Q: What is the target, and where does the antibody sit on it?

A: It is an ATP-cone domain-containing protein from the DPANN group, possibly just one domain of it. The site is mostly helical, with charged side chains around a short loop.

Q: Here is the target sequence: MVKVVKKGGKKEAFVPKKIRTSVQMAAKEAGMAPRQIGDLIEDVAEPVIKLYSKRRVVKTADLRRSLLGRLDRKAKKVSAAWRRHERKRKKK

And here is the starting antibody Fv: VH: QVQLLESGGKLVKPGGSLRLSCAASGFTISNYNMIWIRQAPGKGLEWISYIYRRRPIEIYADSLMGRFTISRDNAKNSLYLQMNSLRTEDTAVYYCAREGPTYSGGNYRHYYLDHWGQGTLVTVSS VL: DIVMTQSPLSLPVTPGEPASISCRSSQSLKNKYGYNDLEWYLQKPGQSPQLLIYLASKRYSGVPDRFSGSGSGTDFTLKISRVEAEDAGVYYCMQNGHVDSTFGGGTKVEIK

Structure prediction before any mutation:
Amino acid sequence: MVKVVKKGGKKEAFVPKKIRTSVQMAAKEAGMAPRQIGDLIEDVAEPVIKLYSKRRVVKTADLRRSLLGRLDRKAKKVSAAWRRHERKRKKK
Amino acid sequence: QVQLLESGGKLVKPGGSLRLSCAASGFTISNYNMIWIRQAPGKGLEWISYIYRRRPIEIYADSLMGRFTISRDNAKNSLYLQMNSLRTEDTAVYYCAREGPTYSGGNYRHYYLDHWGQGTLVTVSS
Amino acid sequence: DIVMTQSPLSLPVTPGEPASISCRSSQSLKNKYGYNDLEWYLQKPGQSPQLLIYLASKRYSGVPDRFSGSGSGTDFTLKISRVEAEDAGVYYCMQNGHVDSTFGGGTKVEIK
């Protein structure tokens, strides 16, 4: 069972759906068409899920870095939307 | 021959739950994006949810507020819509539709809703 | 959400005459590849919708050539060069270029 280690040391289960949903929300904020969101999840989220599902423990920072690195190369508007969303959550 | 057949629509009280089915024939459902669309009596069409081909990647209209769940059973070649916390404004004919053909050229794919089922009526009333 | 506005709401037409239906979107539907993600559907009385036009101007297979779509960006038009009795129904435009996908309010074509 893969565990995700959050900032501060807390552990949670590795949940692939959360990764897909995070990419989807950023793509939706960036204004992508529904069909393009599906393709983006296939091209970005699924490789990250496959890579990290083989590990026993994954840091959220490493997971985030892998996702954003791929988004920066494939869909800069989506990675920008992701970073904007993170800033908004912290201000709350 | 491509066909979509919705079923499961009935009268349900507010706050109730209902599961709609959409049986596909003449094509393999997992090769296509699938969509639920509804039409309230005397009103226009409203897109509700979308499920991506081959994977359970789901997109929902914001207006649903997490009350509906789309799913697919590849073995039964069927699409489902689970509706919870039903309200009177959910009264509608519910259509399933196929988004195709799938096109993969360059960085852009072209899609359209080429086949629709006949619809199934959901009535939410006391 | 992108608002799709159709006009007219109702269009009575004599058989054999042309018909024209307008659809306006609240933002551009032109994507980075130069395509307009705009579709037209016909819902005949008592039936489910059927696809007529995709990418603003391309006729779906089997759709008669009396149907044509045009426009770009935010303004789109569906034309029927010679209306037939079987063309009666409600016509919807739909944008499928931005989530959530949205439909116009419909234009009811009635045969006089």
């Amino acid at each position: 069972m893969v565990k995700v280690v959050k900032k501060g040391g807390k552990k949670e289960a590795f949940v692939p759906k959360k990764i897909r949903t995070s990419v989807q929300m950023a793509a939706k904020e960036a204004g992508m068409a529904p069909r393009q969101i599906g393709d983006l999840i296939e091209d970005v989220a699924e490789p990250v899920i496959k890579l990290y599902s083989k590990r026993r423990v994954v840091k959220t920072a490493d997971l985030r870095r892998s996702l954003l690195g791929r988004l920066d190369r494939k869909a800069k508007k989506v990675s920008a939307a992701w970073r904007r969303h993170e800033r908004k959550r912290k201000k709350k | 021959q491509v066909q979509l057949l919705e079923s499961g629509g009935k009268l349900v009280k507010p706050g109730g739950s209902l599961r709609l089915s959409c049986a596909a024939s003449g094509f393999t459902i997992s090769n296509y994006n699938m969509i639920w669309i509804r039409q309230a009596p005397g009103k226009g069409l409203e897109w509700i949810s979308y499920i991506y081909r081959r994977r359970p990647i789901e997109i929902y209209a914001d207006s649903l507020m997490g009350r509906f769940t789309i799913s697919r059973d590849n073995a039964k070649n069927s699409l489902y819509l689970q509706m919870n916390s039903l309200r009177t404004e959910d009264t509608a004919v519910y259509y399933c539709a196929r988004e195709g053909p799938t096109y993969s050229g360059g960085n852009y794919r072209h899609y359209y809703l080429d086949h629709w089922g006949q619809g199934t009526l959901v009535t939410v009333s006391s | 959400d992108i608002v799709m506005t159709q006009s007219p709401l109702s269009l009575p037409v004599t058989p054999g005459e042309p018909a024209s239906i307008s659809c306006r979107s609240s933002q551009s539907l032109k994507n980075k590849y130069g395509y307009n993600d705009l579709e037209w559907y016909l819902q005949k009385p008592g039936q489910s919708p059927q696809l007529l036009i995709y990418l603003a101007s391309k006729r779906y297979s089997g759709v008669p050539d009396r149907f044509s779509g045009s426009g770009s960006g935010t303004d789109f038009t569906l034309k029927i060069s010679r209306v037939e009795a079987e063309d009666a129904g409600v016509y919807y435009c739909m944008q499928n270029g931005h989530v959530d996908s949205t439909f116009g309010g419909g234009t009811k074509v009635e045969i006089k």

How should I read the results?

A: Numbering runs sequentially along each chain. Structures and outcomes alike are computed, so each verdict reflects a predicted interface and no measured affinity. Every variant is compared with its parent, the best design so far.

Q: What does heavy-chain Tyr52Thr, in CDR-H2, do?

A: Computed binding stays about level, so the parent is kept. Tyrosine lies against target Gly38 and Asp39 and hydrogen-bonds to the latter, while the shorter threonine reaches only Gly38. Heavy-chain Tyr111 picks up contact with Asp39, which may compensate.

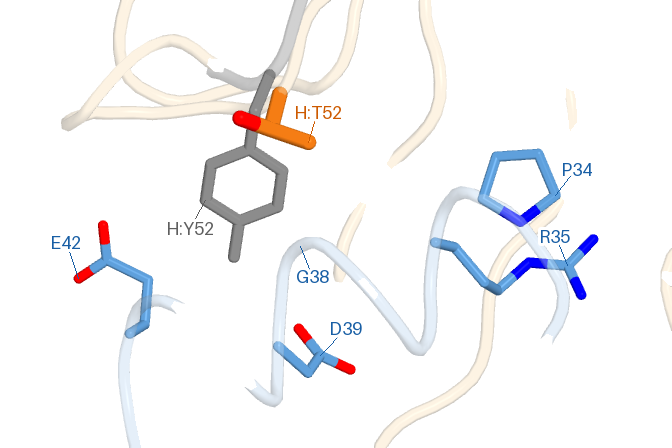
Heavy-chain Tyr52Thr, with the old side chain gray, the new one orange, and target residues including Gly38 and Asp39 blue. Only one of the repeated predictions is pictured each time, with dashes for its possible hydrogen bonds; only those that persist from model to model count as bonds in the text.

Q: What about heavy-chain Tyr111Lys with light-chain Val99Ile, both in CDR3 loops?

A: The pair ranks about the same and is not adopted. Tyr111 rests on target Arg35; lysine instead makes a backbone hydrogen bond to it and a salt bridge with Asp39. Isoleucine keeps valine's contact with target Lys28 but trades Pro34 and Ile37 for Gly31 and Met32, its backbone hydrogen bond moving from Met32 to Gly31.

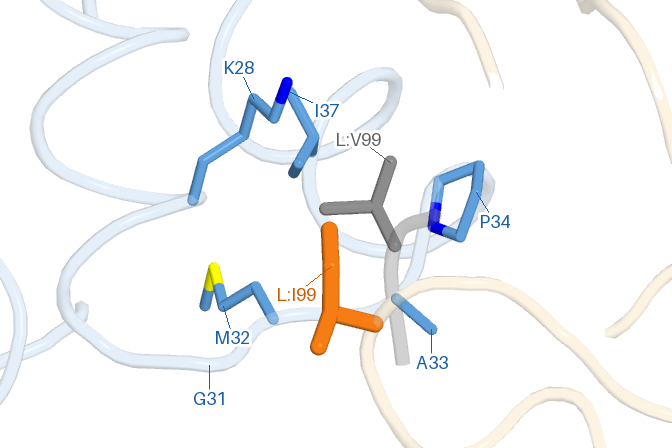
Light-chain Val99Ile beside target Lys28, the Gly31–Pro34 stretch and Ile37.

Q: And light-chain Gly97Phe, in CDR-L3?

A: It is expected to be a weaker binder and is dropped. Glycine only grazes target Gly31, Met32, Ala33 and Arg35. The variant has no reliable placement, so crowding by the ring is just a plausible guess.

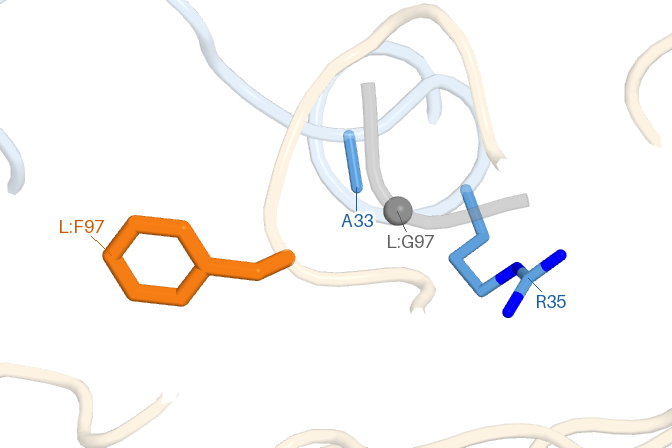
Light-chain Gly97Phe with target Ala33 and Arg35.

Q: How does heavy-chain Glu99Asp, in CDR-H3, fare?

A: The modelled interface improves, and this becomes the parent. Glutamate hardly meets target Arg35, whereas aspartate sits against it and forms a salt bridge. The charge is unchanged, so the shorter side chain probably positions it better. Light-chain Glu39 also replaces light-chain Asp37 as a partner for Arg35, and light-chain Lys32 gains a hydrogen bond to the target's Lys74 backbone.

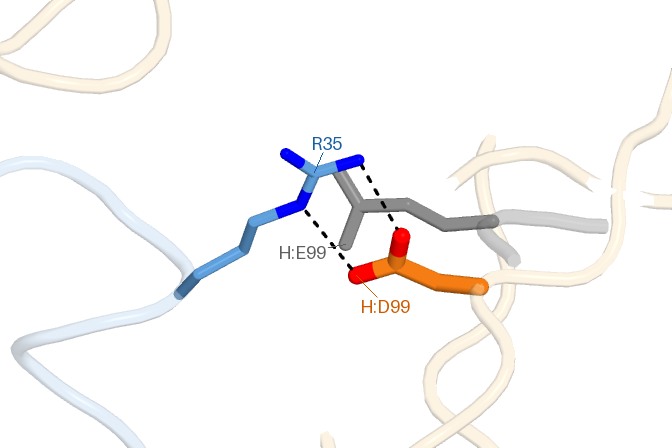
Heavy-chain Glu99Asp with target Arg35.

Q: What happens with heavy-chain Leu113Thr, in the same loop?

A: Predicted binding hardly moves, and leucine stays. Both side chains merely brush target Arg35. Heavy-chain Asp99 loses its close packing on that arginine but keeps the salt bridge, suggesting that charge pairing matters more.

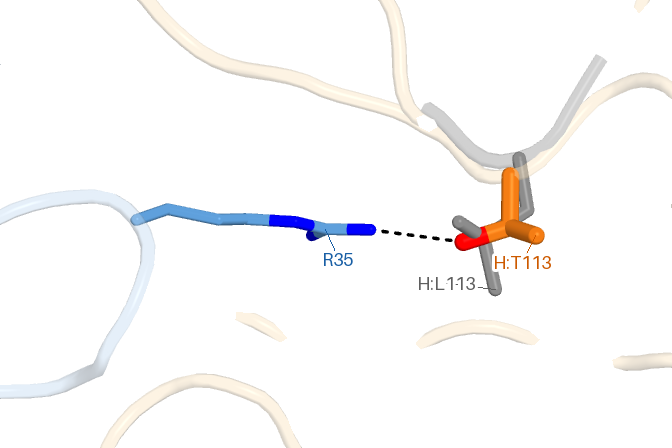
Heavy-chain Leu113Thr with target Arg35.

Q: And light-chain Val99Gly, in CDR-L3?

A: Computed binding goes up, and the mutation is carried forward. In this parent, valine touches target Lys28 and Gly31 but has lost its backbone hydrogen bond. Glycine gives up the packing and forms a backbone-to-backbone hydrogen bond with Gly31, perhaps because the two loops can settle together more easily.

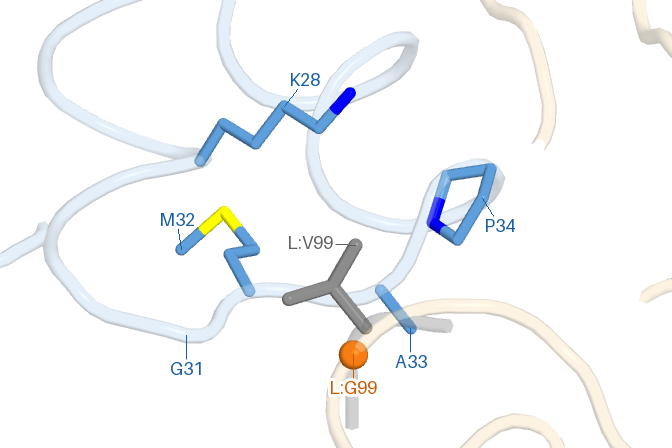
Light-chain Val99Gly beside target Lys28 and the Gly31–Pro34 stretch.

Q: What does light-chain Glu39His, in CDR-L1, do?

A: The variant is predicted to bind more weakly, so glutamate stays. Its salt bridge with target Arg35 disappears, and the largely neutral histidine finds no lasting contact. Heavy-chain Asp99 loses its bridge too. Light-chain Asp37 pairs with Arg35 instead, apparently an inadequate substitute.

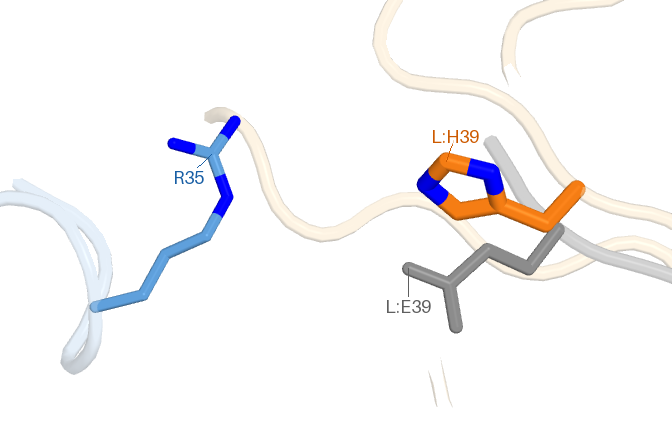
Light-chain Glu39His with target Arg35.

Q: How about light-chain Asp37Asn and Asn96Val together?

A: The modelled interface is about as good as before, and neither is kept. Asp37, in CDR-L1, only skims target Gln36 here, and asparagine has no stable contact. In CDR-L3, valine lies against target Arg35 as Asn96 does. Neither original side chain seems essential in this parent.

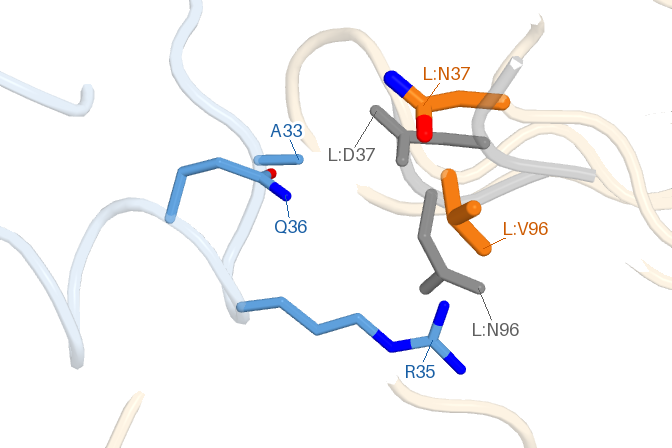
Light-chain Asp37Asn and Asn96Val with target Ala33, Arg35 and Gln36.

Q: What comes of heavy-chain Tyr111Trp with light-chain Gly99Leu?

A: Computed binding goes down sharply, and the parent stands. Tryptophan stays on target Arg35, adding a backbone hydrogen bond, but loses tyrosine's packing and hydrogen bond with Asp39. Leucine touches target Lys28 and Pro34 but lacks glycine's backbone bond to Gly31. Heavy-chain Arg109 also loses its salt bridge with target Asp43. Either mutation, or both, could be responsible.

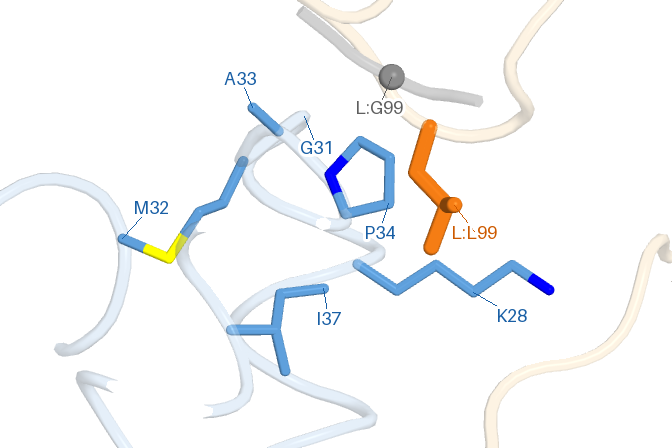
Light-chain Gly99Leu beside target Lys28, the Gly31–Pro34 stretch and Ile37.

Q: And heavy-chain Asp99Glu with light-chain Asn96Leu?

A: This ranks far worse and is discarded. Glutamate forfeits aspartate's salt bridge with target Arg35, and leucine only grazes Ala33 and Arg35, where asparagine fits against the arginine. Heavy-chain Arg109 loses its bridges to target Asp39 and Asp43 as well. The result fits the earlier preference for aspartate, though leucine may share the blame.

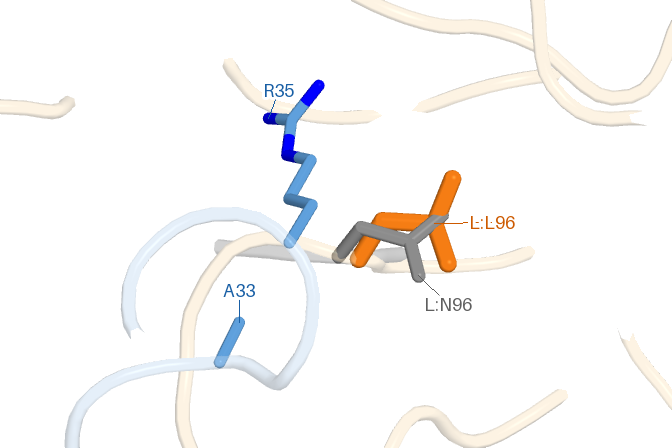
Light-chain Asn96Leu with target Ala33 and Arg35.

Q: What about heavy-chain Arg55Leu and Tyr111Pro?

A: Predicted binding is essentially unchanged, so the parent remains. Arg55, in CDR-H2, forms salt bridges with target Glu42 and Glu46 but sits near the like-charged Arg20. Leucine contacts both glutamates without charge pairing, and relief from repulsion may offset that loss. Proline swaps tyrosine's contacts with target Arg35 and Asp39 for a backbone hydrogen bond to Arg35, while heavy-chain Tyr108 and Tyr112 move against that arginine. Heavy-chain Arg109 again loses its bridges, so that loss alone probably cannot explain the two preceding drops.

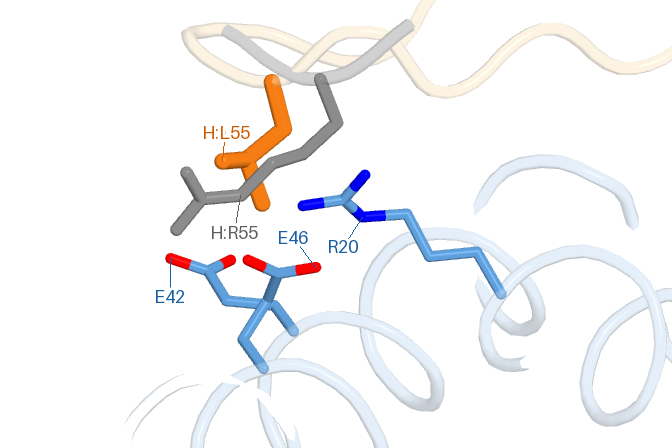
Heavy-chain Arg55Leu with target Arg20, Glu42 and Glu46.

Q: How does heavy-chain Pro56Glu, in CDR-H2, fare?

A: It ranks level with the parent and is set aside. Proline lies at the fringe of target Lys17 and Arg20. An acid might suit those positive charges, but glutamate only brushes Lys17 and forms no salt bridge.

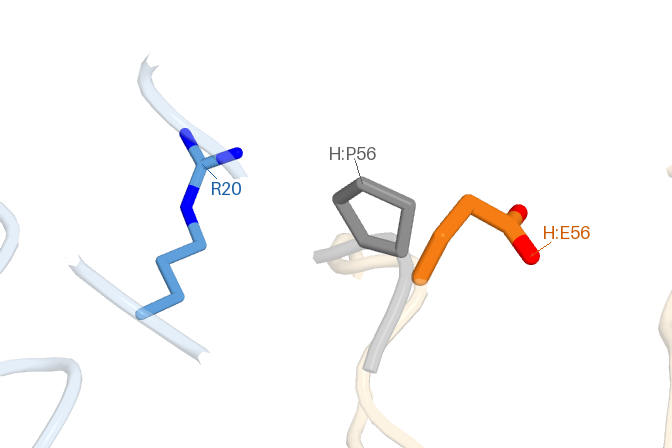
Heavy-chain Pro56Glu with target Arg20.

Q: And heavy-chain Pro101Arg with light-chain Gly99Tyr?

A: The combination is expected to be a stronger binder and becomes the parent. Tyrosine keeps glycine's backbone hydrogen bond to target Gly31 and spreads across Lys28, Gly31, Ala33, Pro34 and Ile37, a largely nonpolar surface suited to a ring. Neither proline nor arginine at heavy-chain 101, in CDR-H3, holds a contact with the target. Tyrosine is thus the likelier cause, but no variant separates the two.

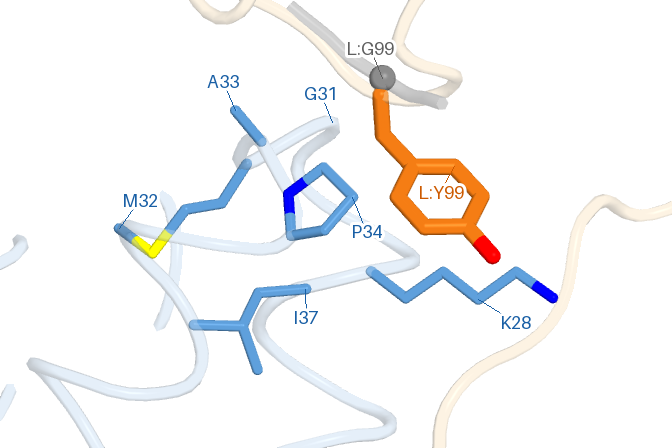
Light-chain Gly99Tyr beside target Lys28, the Gly31–Pro34 stretch and Ile37.

Q: What does heavy-chain Pro56Asp do?

A: Computed binding holds steady, and proline is retained. Proline has no persistent contact here, while aspartate makes a backbone hydrogen bond to target Lys17. Heavy-chain Arg53 takes over the salt bridge to target Glu42 from Arg55, so contacts seem to shuffle without net benefit.

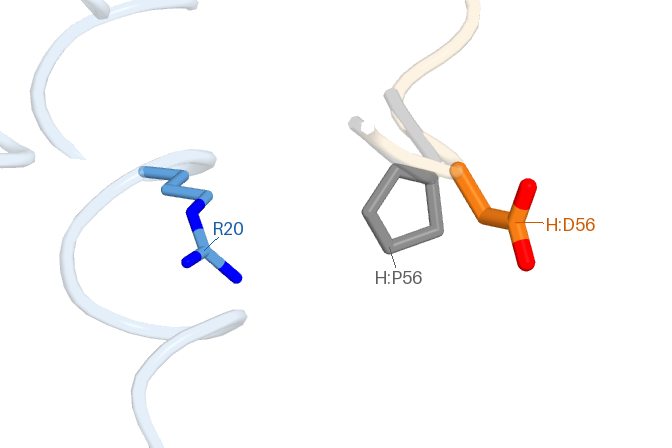
Heavy-chain Pro56Asp with target Arg20.

Q: What about heavy-chain Tyr52Glu with light-chain Ser101Gly?

A: The modelled interface deteriorates badly, and both are rejected. In the parent, Tyr52 covers target Gly38, and Ser101, in CDR-L3, just reaches Pro34. The variant cannot be placed with confidence, so contacts give no explanation. Since threonine is tolerated at position 52, a negative charge near target Asp39 and Glu42 is a reasonable suspect, though glycine could also loosen the light-chain loop.

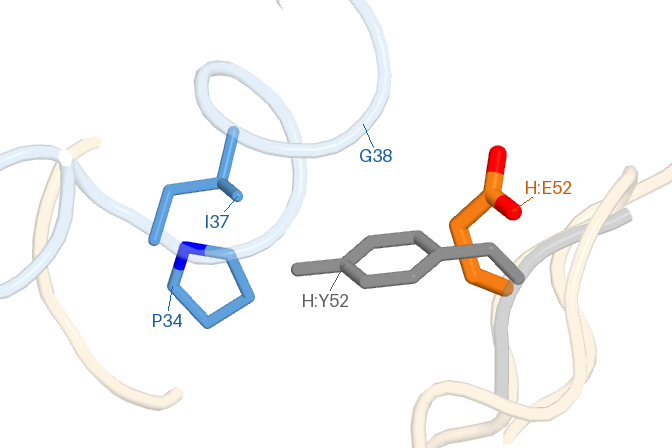
Heavy-chain Tyr52Glu with target Pro34, Ile37 and Gly38.

Q: Which design is best overall?

A: The one carrying heavy-chain Glu99Asp and Pro101Arg, plus light-chain Val99Tyr, reached by way of glycine. It ranks far better than the start, although its predicted interface is only moderately confident.

Its sequence is: VH: QVQLLESGGKLVKPGGSLRLSCAASGFTISNYNMIWIRQAPGKGLEWISYIYRRRPIEIYADSLMGRFTISRDNAKNSLYLQMNSLRTEDTAVYYCARDGRTYSGGNYRHYYLDHWGQGTLVTVSS VL: DIVMTQSPLSLPVTPGEPASISCRSSQSLKNKYGYNDLEWYLQKPGQSPQLLIYLASKRYSGVPDRFSGSGSGTDFTLKISRVEAEDAGVYYCMQNGHYDSTFGGGTKVEIK

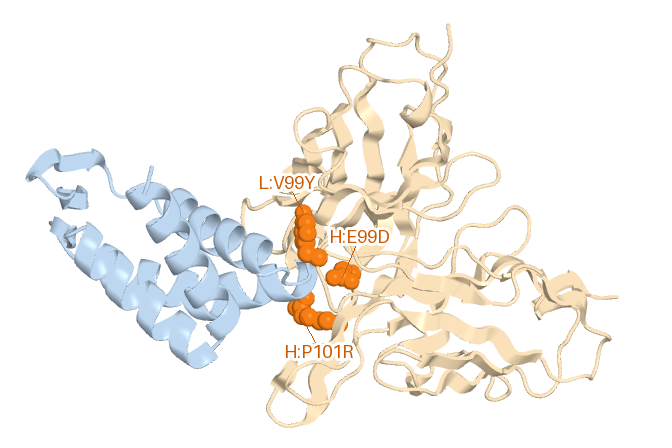
The whole final complex, with the target pale blue, the antibody pale orange, and side chains that differ from the start as orange spheres.

Q: What does this target want from a binder?

A: The predictions favor well-placed acids around target Arg35: aspartate at heavy-chain 99 and glutamate at light-chain 39, with heavy-chain Tyr50 and Tyr111 and light-chain Asn96 packed around the arginine.

At light-chain 99, they favor a backbone hydrogen bond to target Gly31. Glycine provides it, and so does tyrosine, which also covers the neighboring nonpolar patch and appears in the best design alongside heavy-chain Arg101. Heavy-chain Trp47 and Ile59 add hydrophobic contact with target Pro34.

The target's acidic residues, Asp39, Glu42, Asp43 and Glu46, are met by heavy-chain Arg55 and Arg109, though those salt bridges appear replaceable. Acids at heavy-chain 56 bring no predicted gain.

The predictions argue against phenylalanine at light-chain 97, histidine at light-chain 39 and the longer acid at heavy-chain 99. They also disfavor heavy-chain Trp111 with light-chain Leu99, and heavy-chain Glu52 with light-chain Gly101, although those warnings apply only to the pairs.